Engineer: The target here is Cmr5, a CRISPR type III-B protein from Pseudothermotoga hypogea. The site poses a mixed problem: greasy patches (I46, I49, A50, Y88, F89) lie beside acids (E81, E85) and a loop at G44 with exposed backbone. A binder has to bury the first, answer the charge of the second and satisfy the polar groups of the third. How far can we trust what we say about it?

Analyst: Structures and outcomes alike are computed, and no experiment stands behind any of them. Whether any of these designs really binds is unknown.

Engineer: These are the two chains, the second being a 63-residue minibinder and our first working design.

Target, Cmr5: MRNLELEMARRAMEKVKEVANEAQSKQEYLTLARKLGSMIIQNGLIGTIAYLKNKSQGSVILGHLNELVSQQIPVDISKPESVPERDYFKVQAVALEASKWLKRYAEILLKE
Starting binder: MSKKEKAERLIRLVIIHLKNQKYYRFYLAKKKGKGGKKEEEEIIEIMRQKFFQNLKNIIILLN

Folding the sequences together gives this model.
């Protein structure tokens, strides 16, 4: 539905607000959020997840990404081996859309 | 799920991504008039390098 896009945007804002209120490593989150979309395009969903798991704020933004994706597709991308092959590009596309909202709100809310 | 099964599933997903990337790069090269054998060989080598990088990423995900 058209409302799914608005719900994704609203949830993305909520998650970034949590980062702003926690005050922990906001700049690393912002840096990751800025790179997220290009990483998905260039390295694919699997490579992006692996990269995020190696960063201190990576598990945080991965959790936010997973929450946004799971609202539209019932998958858990923190367990990427569970993503069906037939749904892979759909999941990756939804993750890319979610990354755009996370970046937008991170730039609005976390930029000093 | 065993580590072997996880690795196999992740490898298949990586292959799906890289096949799509290869197709897209071939498409762009042909659209720009650069779709010769030399350009195709360069694209194939890039995909091979990306494949090995993704194997390293899979090892990270399994640990």
């Amino acid at each position: 539905m058209r409302n799914l896009e608005l719900e994704m945007a609203r949830r993305a804002m909520e998650k970034v607000k949590e980062v702003a209120n926690e005050a922990q490593s906001k700049q690393e989150y912002l840096t990751l959020a800025r790179k997220l979309g290009s990483m998905i395009i260039q390295n694919g969903l699997i490579g992006t997840i692996a990269y995020l798991k190696n960063k201190s704020q990576g598990s945080v933004i991965l959790g936010h990404l997973n929450e946004l994706v799971s609202q539209q597709i019932p998958v858990d991308i923190s367990k990427p081996e569970s993503v069906p092959e037939r749904d892979y590009f759909k999941v990756q596309a939804v993750a890319l859309e979610a990354s755009k909202w996370l970046k937008r709100y991170a730039e609005i809310l976390l930029k000093e | 799920m065993s580590k072997k099964e996880k690795a196999e599933r992740l490898i298949r997903l990586v292959i799906i991504h890289l096949k799509n990337q290869k197709y897209y790069r071939f498409y762009l090269a042909k659209k720009k008039g650069k779709g010769g054998k030399k350009e195709e060989e360069e694209i194939i080598e890039i995909m091979r390098q990306k494949f090995f990088q993704n194997l390293k990423n899979i090892i990270i995900l399994l640990n």

Analyst: Two binder helices do the work. Helix 1 runs R9, L10, R12, L13, V14, I16, H17, N20 and Q21 along the target, and helix 2 adds K50, N57 and L61.

Engineer: Consider R12M+H17R, both on binder helix 1. R12 lies against target E85 and forms a salt bridge with it; H17 sits on N43 and G44 and hydrogen-bonds to the backbone of G44. Does the pair raise, lower or preserve predicted binding?

Analyst: Lowers it, by a large margin, so the working design stands. The model no longer places the binder reliably, which leaves no new contacts to read. Methionine has no charge to offer E85, a likely part of the loss, but the two replacements can't be separated here.

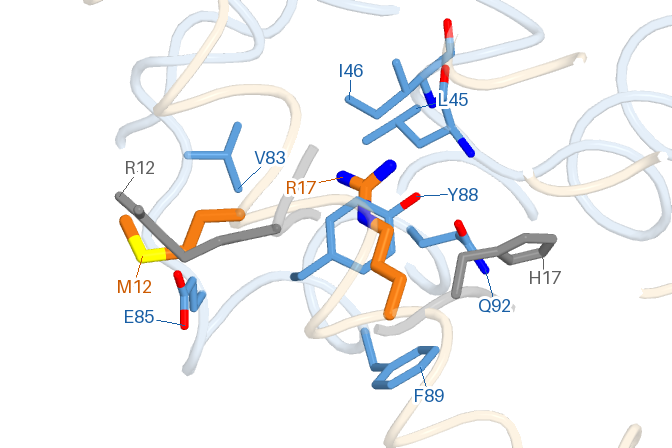
Close-up of R12M+H17R laid onto the earlier design's pose, with the old side chains gray, the new ones orange and target residues L45, I46, V83, E85, Y88, F89 and Q92 blue. In every panel, a dashed line is a polar contact in that particular model; the text follows the consensus of the predictions, so the two can differ.

Engineer: If we make H17F alone, do we lose predicted affinity? H17 touches N43 and G44 of the target and hydrogen-bonds to G44's backbone.

Analyst: Yes, predicted affinity falls steeply, and H17 stays. No dependable pose comes back. Phenylalanine keeps an aromatic ring but can't make a side-chain hydrogen bond, which probably matters beside this polar loop.

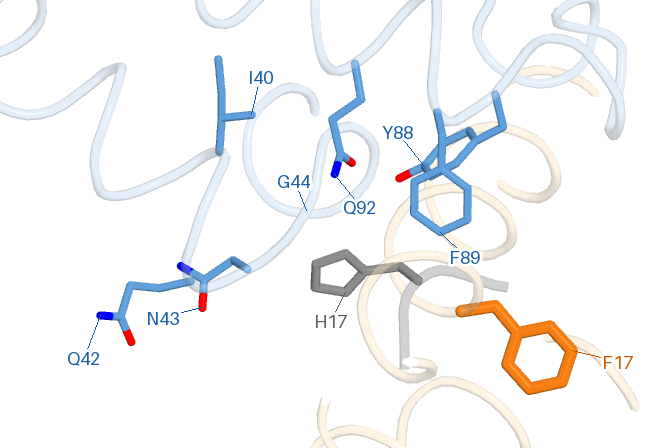
Close-up of H17F laid onto the earlier design's pose, with target residues I40, Q42, N43, G44, Y88, F89 and Q92.

Engineer: Next is R9Y, near the start of helix 1, where R9 rests against target E81. Describe its predicted binding consequence.

Analyst: Decline. It is a large one, and the working design keeps R9. The modelled interface is lost, so tyrosine's own contacts are unknown. A plausible reason is charge: arginine is positive and suits acidic E81, while tyrosine is neutral.

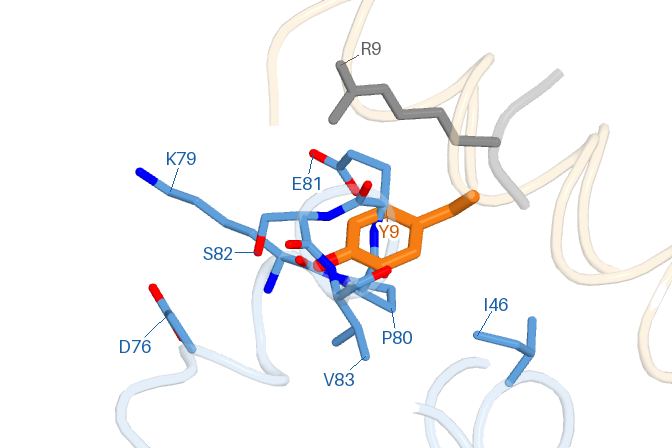
Close-up of R9Y laid onto the earlier design's pose, with target residues I46, D76, K79, P80, E81, S82 and V83.

Engineer: Consider R9M+N54H. R9 again lies on E81, while N54, on binder helix 2, only grazes N43 and G47 of the target. Does this step raise, lower or preserve predicted binding?

Analyst: Lowers it, again by a lot, and neither replacement is kept. The binder can't be placed with confidence. Methionine, like tyrosine, removes the positive charge facing E81, which may contribute, but this step can't say how much N54H adds to the damage.

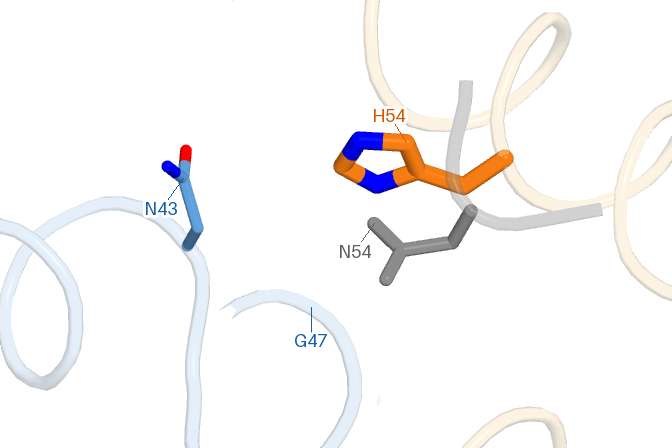
Close-up of the N54H part of this step laid onto the earlier design's pose, with target residues N43 and G47.

Engineer: If we make I16Y, do we lose predicted affinity? I16 is on helix 1 and sits against E85 and F89 of the target.

Analyst: Yes, it falls far, and the working design retains I16. There is no trustworthy set of contacts for Y16. Tyrosine is bulkier than isoleucine and carries a polar hydroxyl, so it may simply be too large for the space available.

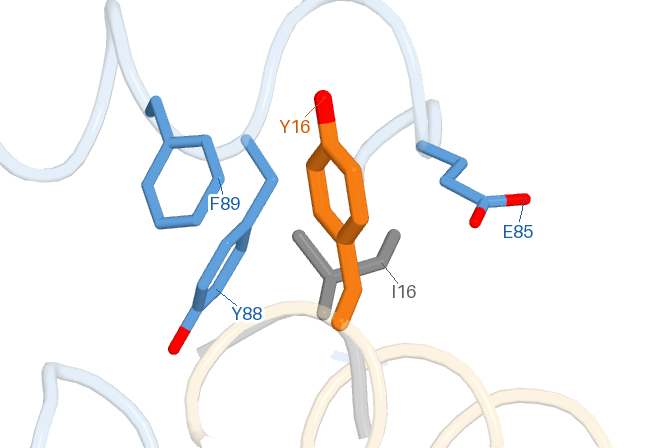
Close-up of I16Y, with target residues E85, Y88 and F89.

Engineer: R12Q takes one position from the first step by itself. R12 still contacts E85 and forms the salt bridge. What is the predicted binding consequence?

Analyst: Decline. The drop is large and R12 remains. The predicted pose dissolves here too. Glutamine is polar but uncharged, so polarity alone doesn't seem to replace a positive charge opposite E85.

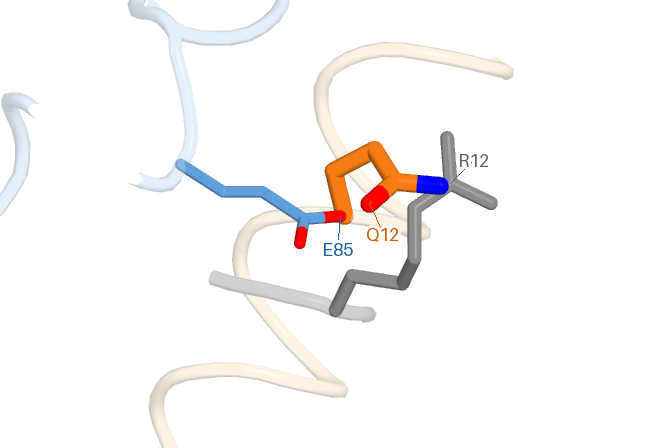
Close-up of R12Q laid onto the earlier design's pose, with target residue E85.

Engineer: Consider L13H. L13 is in the middle of helix 1 and touches I46, E85 and Y88 of the target. Does histidine there raise, lower or preserve predicted binding?

Analyst: Lowers it, heavily, so leucine is kept. The model gives no settled arrangement for H13. Histidine is more polar than leucine, and burying it near I46 and Y88 likely costs more than it returns.

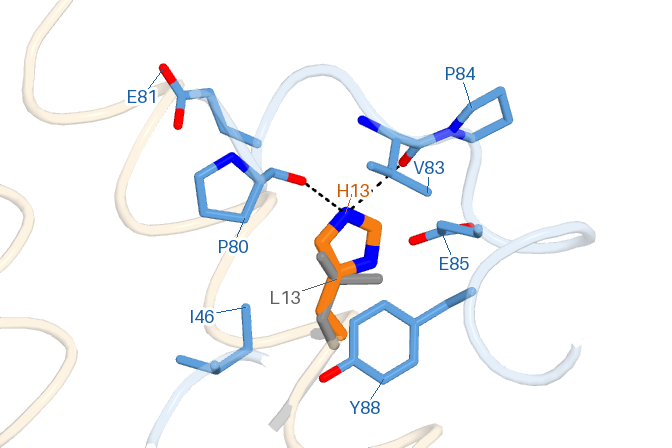
Close-up of L13H, with target residues I46, P80, E81, V83, P84, E85 and Y88.

Engineer: If we make L13F instead, do we lose predicted affinity? It replaces the same leucine, between I46, E85 and Y88, but stays hydrophobic.

Analyst: Yes, and just as severely in kind: the interface is no longer modelled with confidence, and L13 stays. Since phenylalanine is greasy, hydrophobicity can't be the whole requirement. Its larger, rigid ring probably fits poorly where leucine fits.

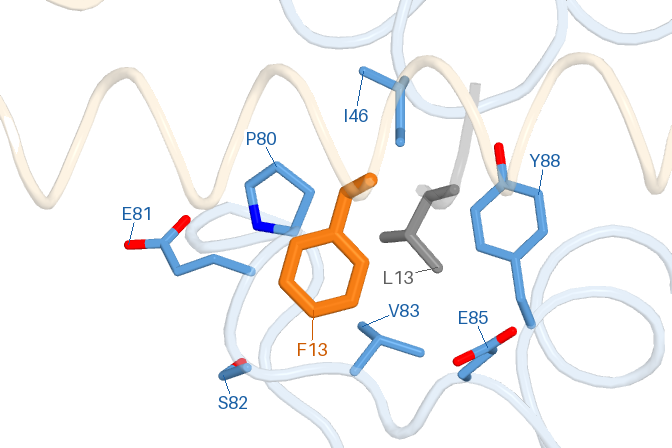
Close-up of L13F, with target residues I46, P80, E81, S82, V83, E85 and Y88.

Engineer: V14I adds a single methylene to helix 1. V14 lies against target I46. Describe the predicted binding consequence.

Analyst: Decline. This one is plain rather than drastic, and V14 is retained. I14 still touches I46, so the contact list doesn't explain the loss. The extra bulk may be slightly awkward there, but that is only a guess.

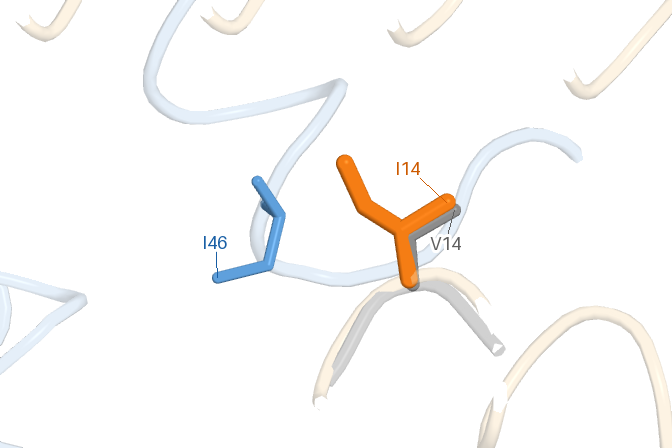
Close-up of V14I, with target residue I46.

Engineer: Consider N20D, toward the end of helix 1, where N20 sits against target F89. Does it raise, lower or preserve predicted binding?

Analyst: Preserves it, near enough, so there is no case for carrying it forward. D20 keeps the contact with F89. The two side chains are almost the same size, and the added negative charge appears to be tolerated here.

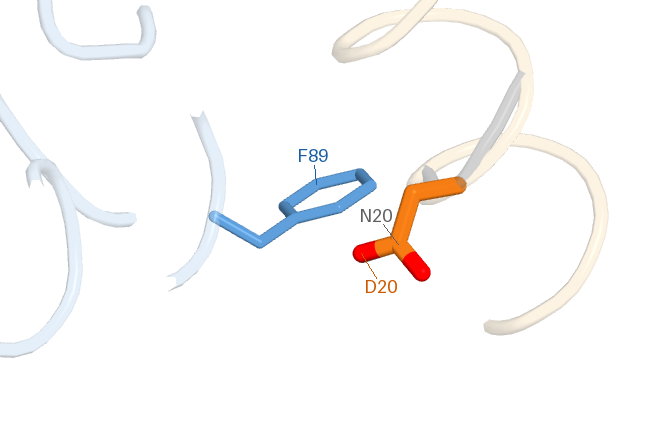
Close-up of N20D, with target residue F89.

Engineer: If we make K6R, do we lose predicted affinity? K6 is at the start of helix 1 and touches E81, as does M1 in the loop before it.

Analyst: No, affinity is predicted to hold about level, and the working design keeps K6. R6 still meets E81 and now forms a salt bridge with it, but M1 loses its own contact with that residue. The gain and the loss may roughly cancel.

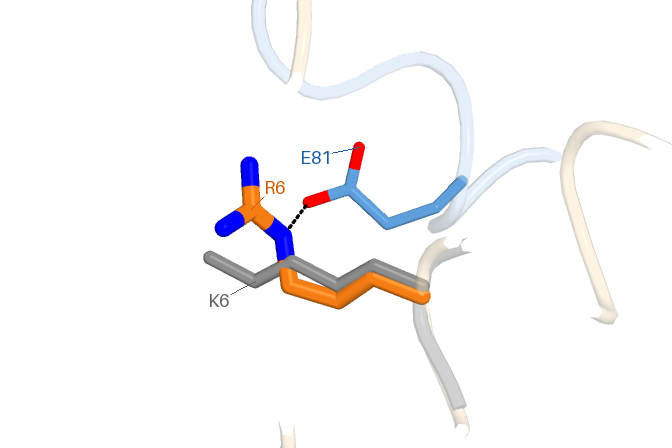
Close-up of K6R, with target residue E81.

Engineer: On to helix 2 with L61E. L61 nestles against I49, A50 and K53 of the target. What is the predicted binding consequence?

Analyst: Decline. It is a large one, and L61 stays. No reliable contacts survive in the model. Glutamate could in principle suit K53's positive charge, but putting a charge against I49 and A50 probably costs more.

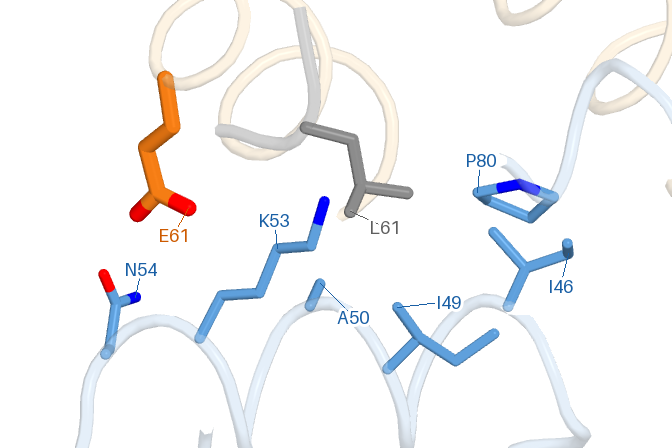
Close-up of L61E laid onto the earlier design's pose, with target residues I46, I49, A50, K53, N54 and P80.

Engineer: Consider I16L, returning to the helix 1 position beside E85 and F89. Leucine has the same atoms as isoleucine, branched differently. Does it raise, lower or preserve predicted binding?

Analyst: Raises it, so L16 enters the working design. L16 keeps E85 and F89 and adds Y88. The likely benefit is shape: leucine is no greasier in any important way, but it reaches one more aromatic residue.

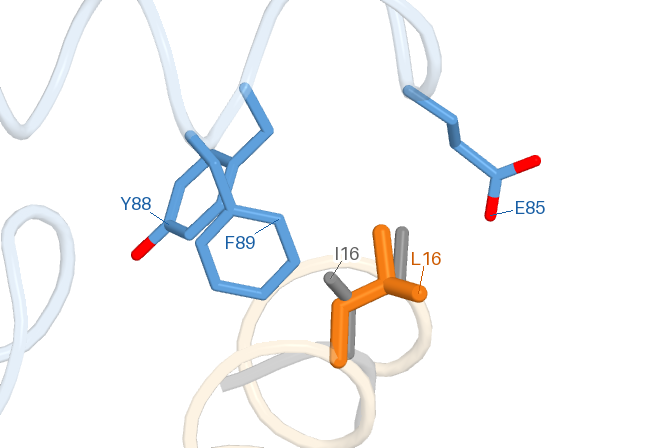
Close-up of I16L, with target residues E85, Y88 and F89.

Engineer: With L16 in place, if we make I11L, do we lose predicted affinity? I11 is on helix 1 but has no steady contact with the target.

Analyst: No, we are predicted to gain it, and L11 is carried forward as well. L11 doesn't touch the target either. The one new contact is elsewhere: I60, on helix 2, now meets A50. The effect must be indirect, and the contacts don't show how it arises.

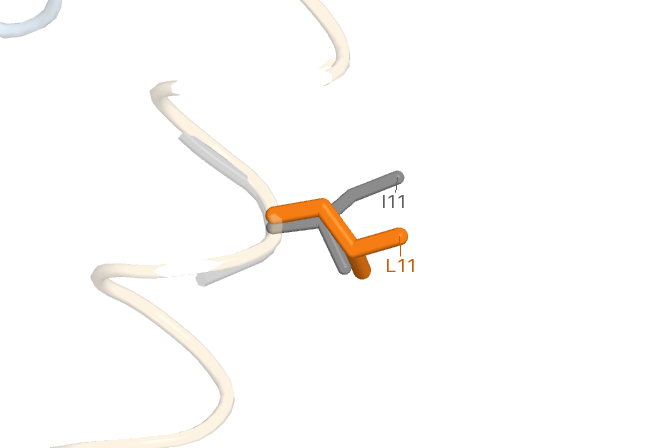
Close-up of I11L, with no target residue near enough to be drawn.

Engineer: Now N54Q+N57D, both on helix 2, on top of L16 and L11. N54 has only a marginal contact with N43 and G47, and N57 sits against A50. Describe the predicted binding consequence.

Analyst: Improvement. Both replacements join the working design. Q54 hydrogen-bonds to the backbone of N43, D57 touches G47 as well as A50, and H17 gains a hydrogen bond to the backbone of Q42. Glutamine's longer side chain plausibly helps it reach, but the pair was tried together, so neither earns the credit alone.

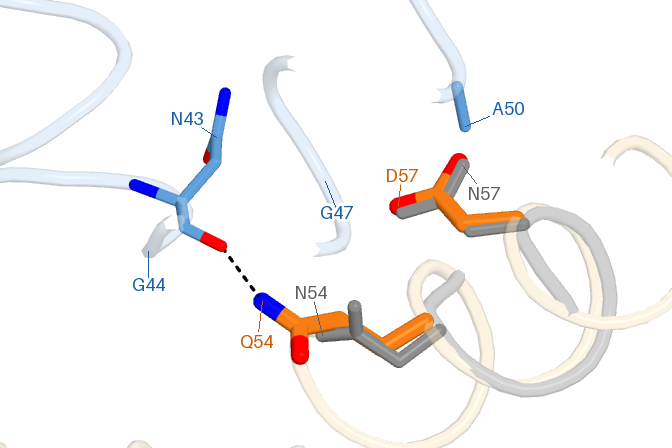
Close-up of N54Q+N57D, with target residues N43, G44, G47 and A50.

Engineer: Consider H17F+K34R in this updated background. H17 now hydrogen-bonds to the backbone of Q42 and G44 and touches N43, G44 and Y88; K34 is in a loop with no steady target contact. Does the step raise, lower or preserve predicted binding?

Analyst: Lowers it, far below the working design, which stays unchanged. The modelled interface falls apart. Phenylalanine can't supply H17's hydrogen bonds, and H17F alone also failed in the earlier background, so it is the likelier culprit, though K34R isn't isolated.

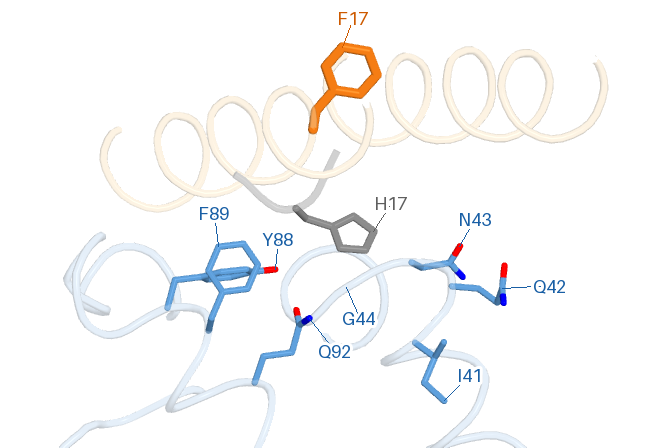
Close-up of the H17F part of this step laid onto the earlier design's pose, with target residues I41, Q42, N43, G44, Y88, F89 and Q92.

Engineer: That was the last step. Which design is the overall best?

Analyst: The one carrying I16L, I11L, N54Q and N57D. It is predicted to be far better than the start, with a confidently modelled interface.

Final binder: MSKKEKAERLLRLVILHLKNQKYYRFYLAKKKGKGGKKEEEEIIEIMRQKFFQQLKDIIILLN

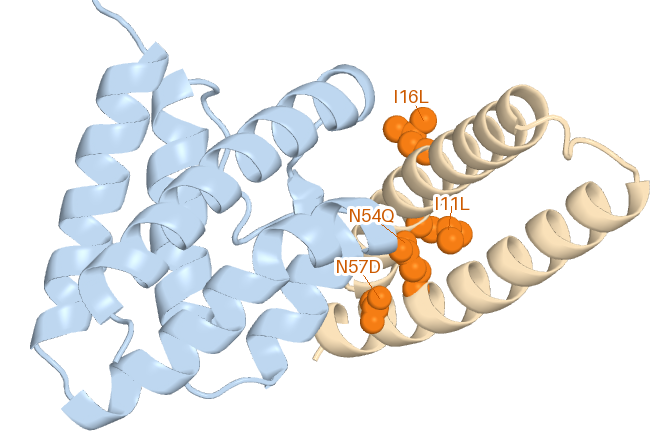
The whole final complex, with the target pale blue, the binder pale orange and the side chains that differ from the start shown as orange spheres.

Engineer: So what does this target want from a binder?

Analyst: The predictions favor a positive charge facing the acids. Keep arginine at 9, by E81, and at 12, by E85; every neutral replacement tried there came with a large loss, though some had company. At 6, lysine and arginine are about equal.

For the greasy surface, they favor leucine at 13, 16 and 61, and valine at 14. Avoid aromatic rings at 13 and 16, histidine at 13, glutamate at 61 and even the small enlargement to isoleucine at 14. Position 20, beside F89, accepts asparagine or aspartate.

Around the G44 loop, keep histidine at 17, where its hydrogen bonds meet target backbone; phenylalanine failed there, and arginine failed alongside R12M. Glutamine at 54 and aspartate at 57 are favored as a pair. Leucine at 11 helps without touching the target, a reminder that contacts don't account for everything.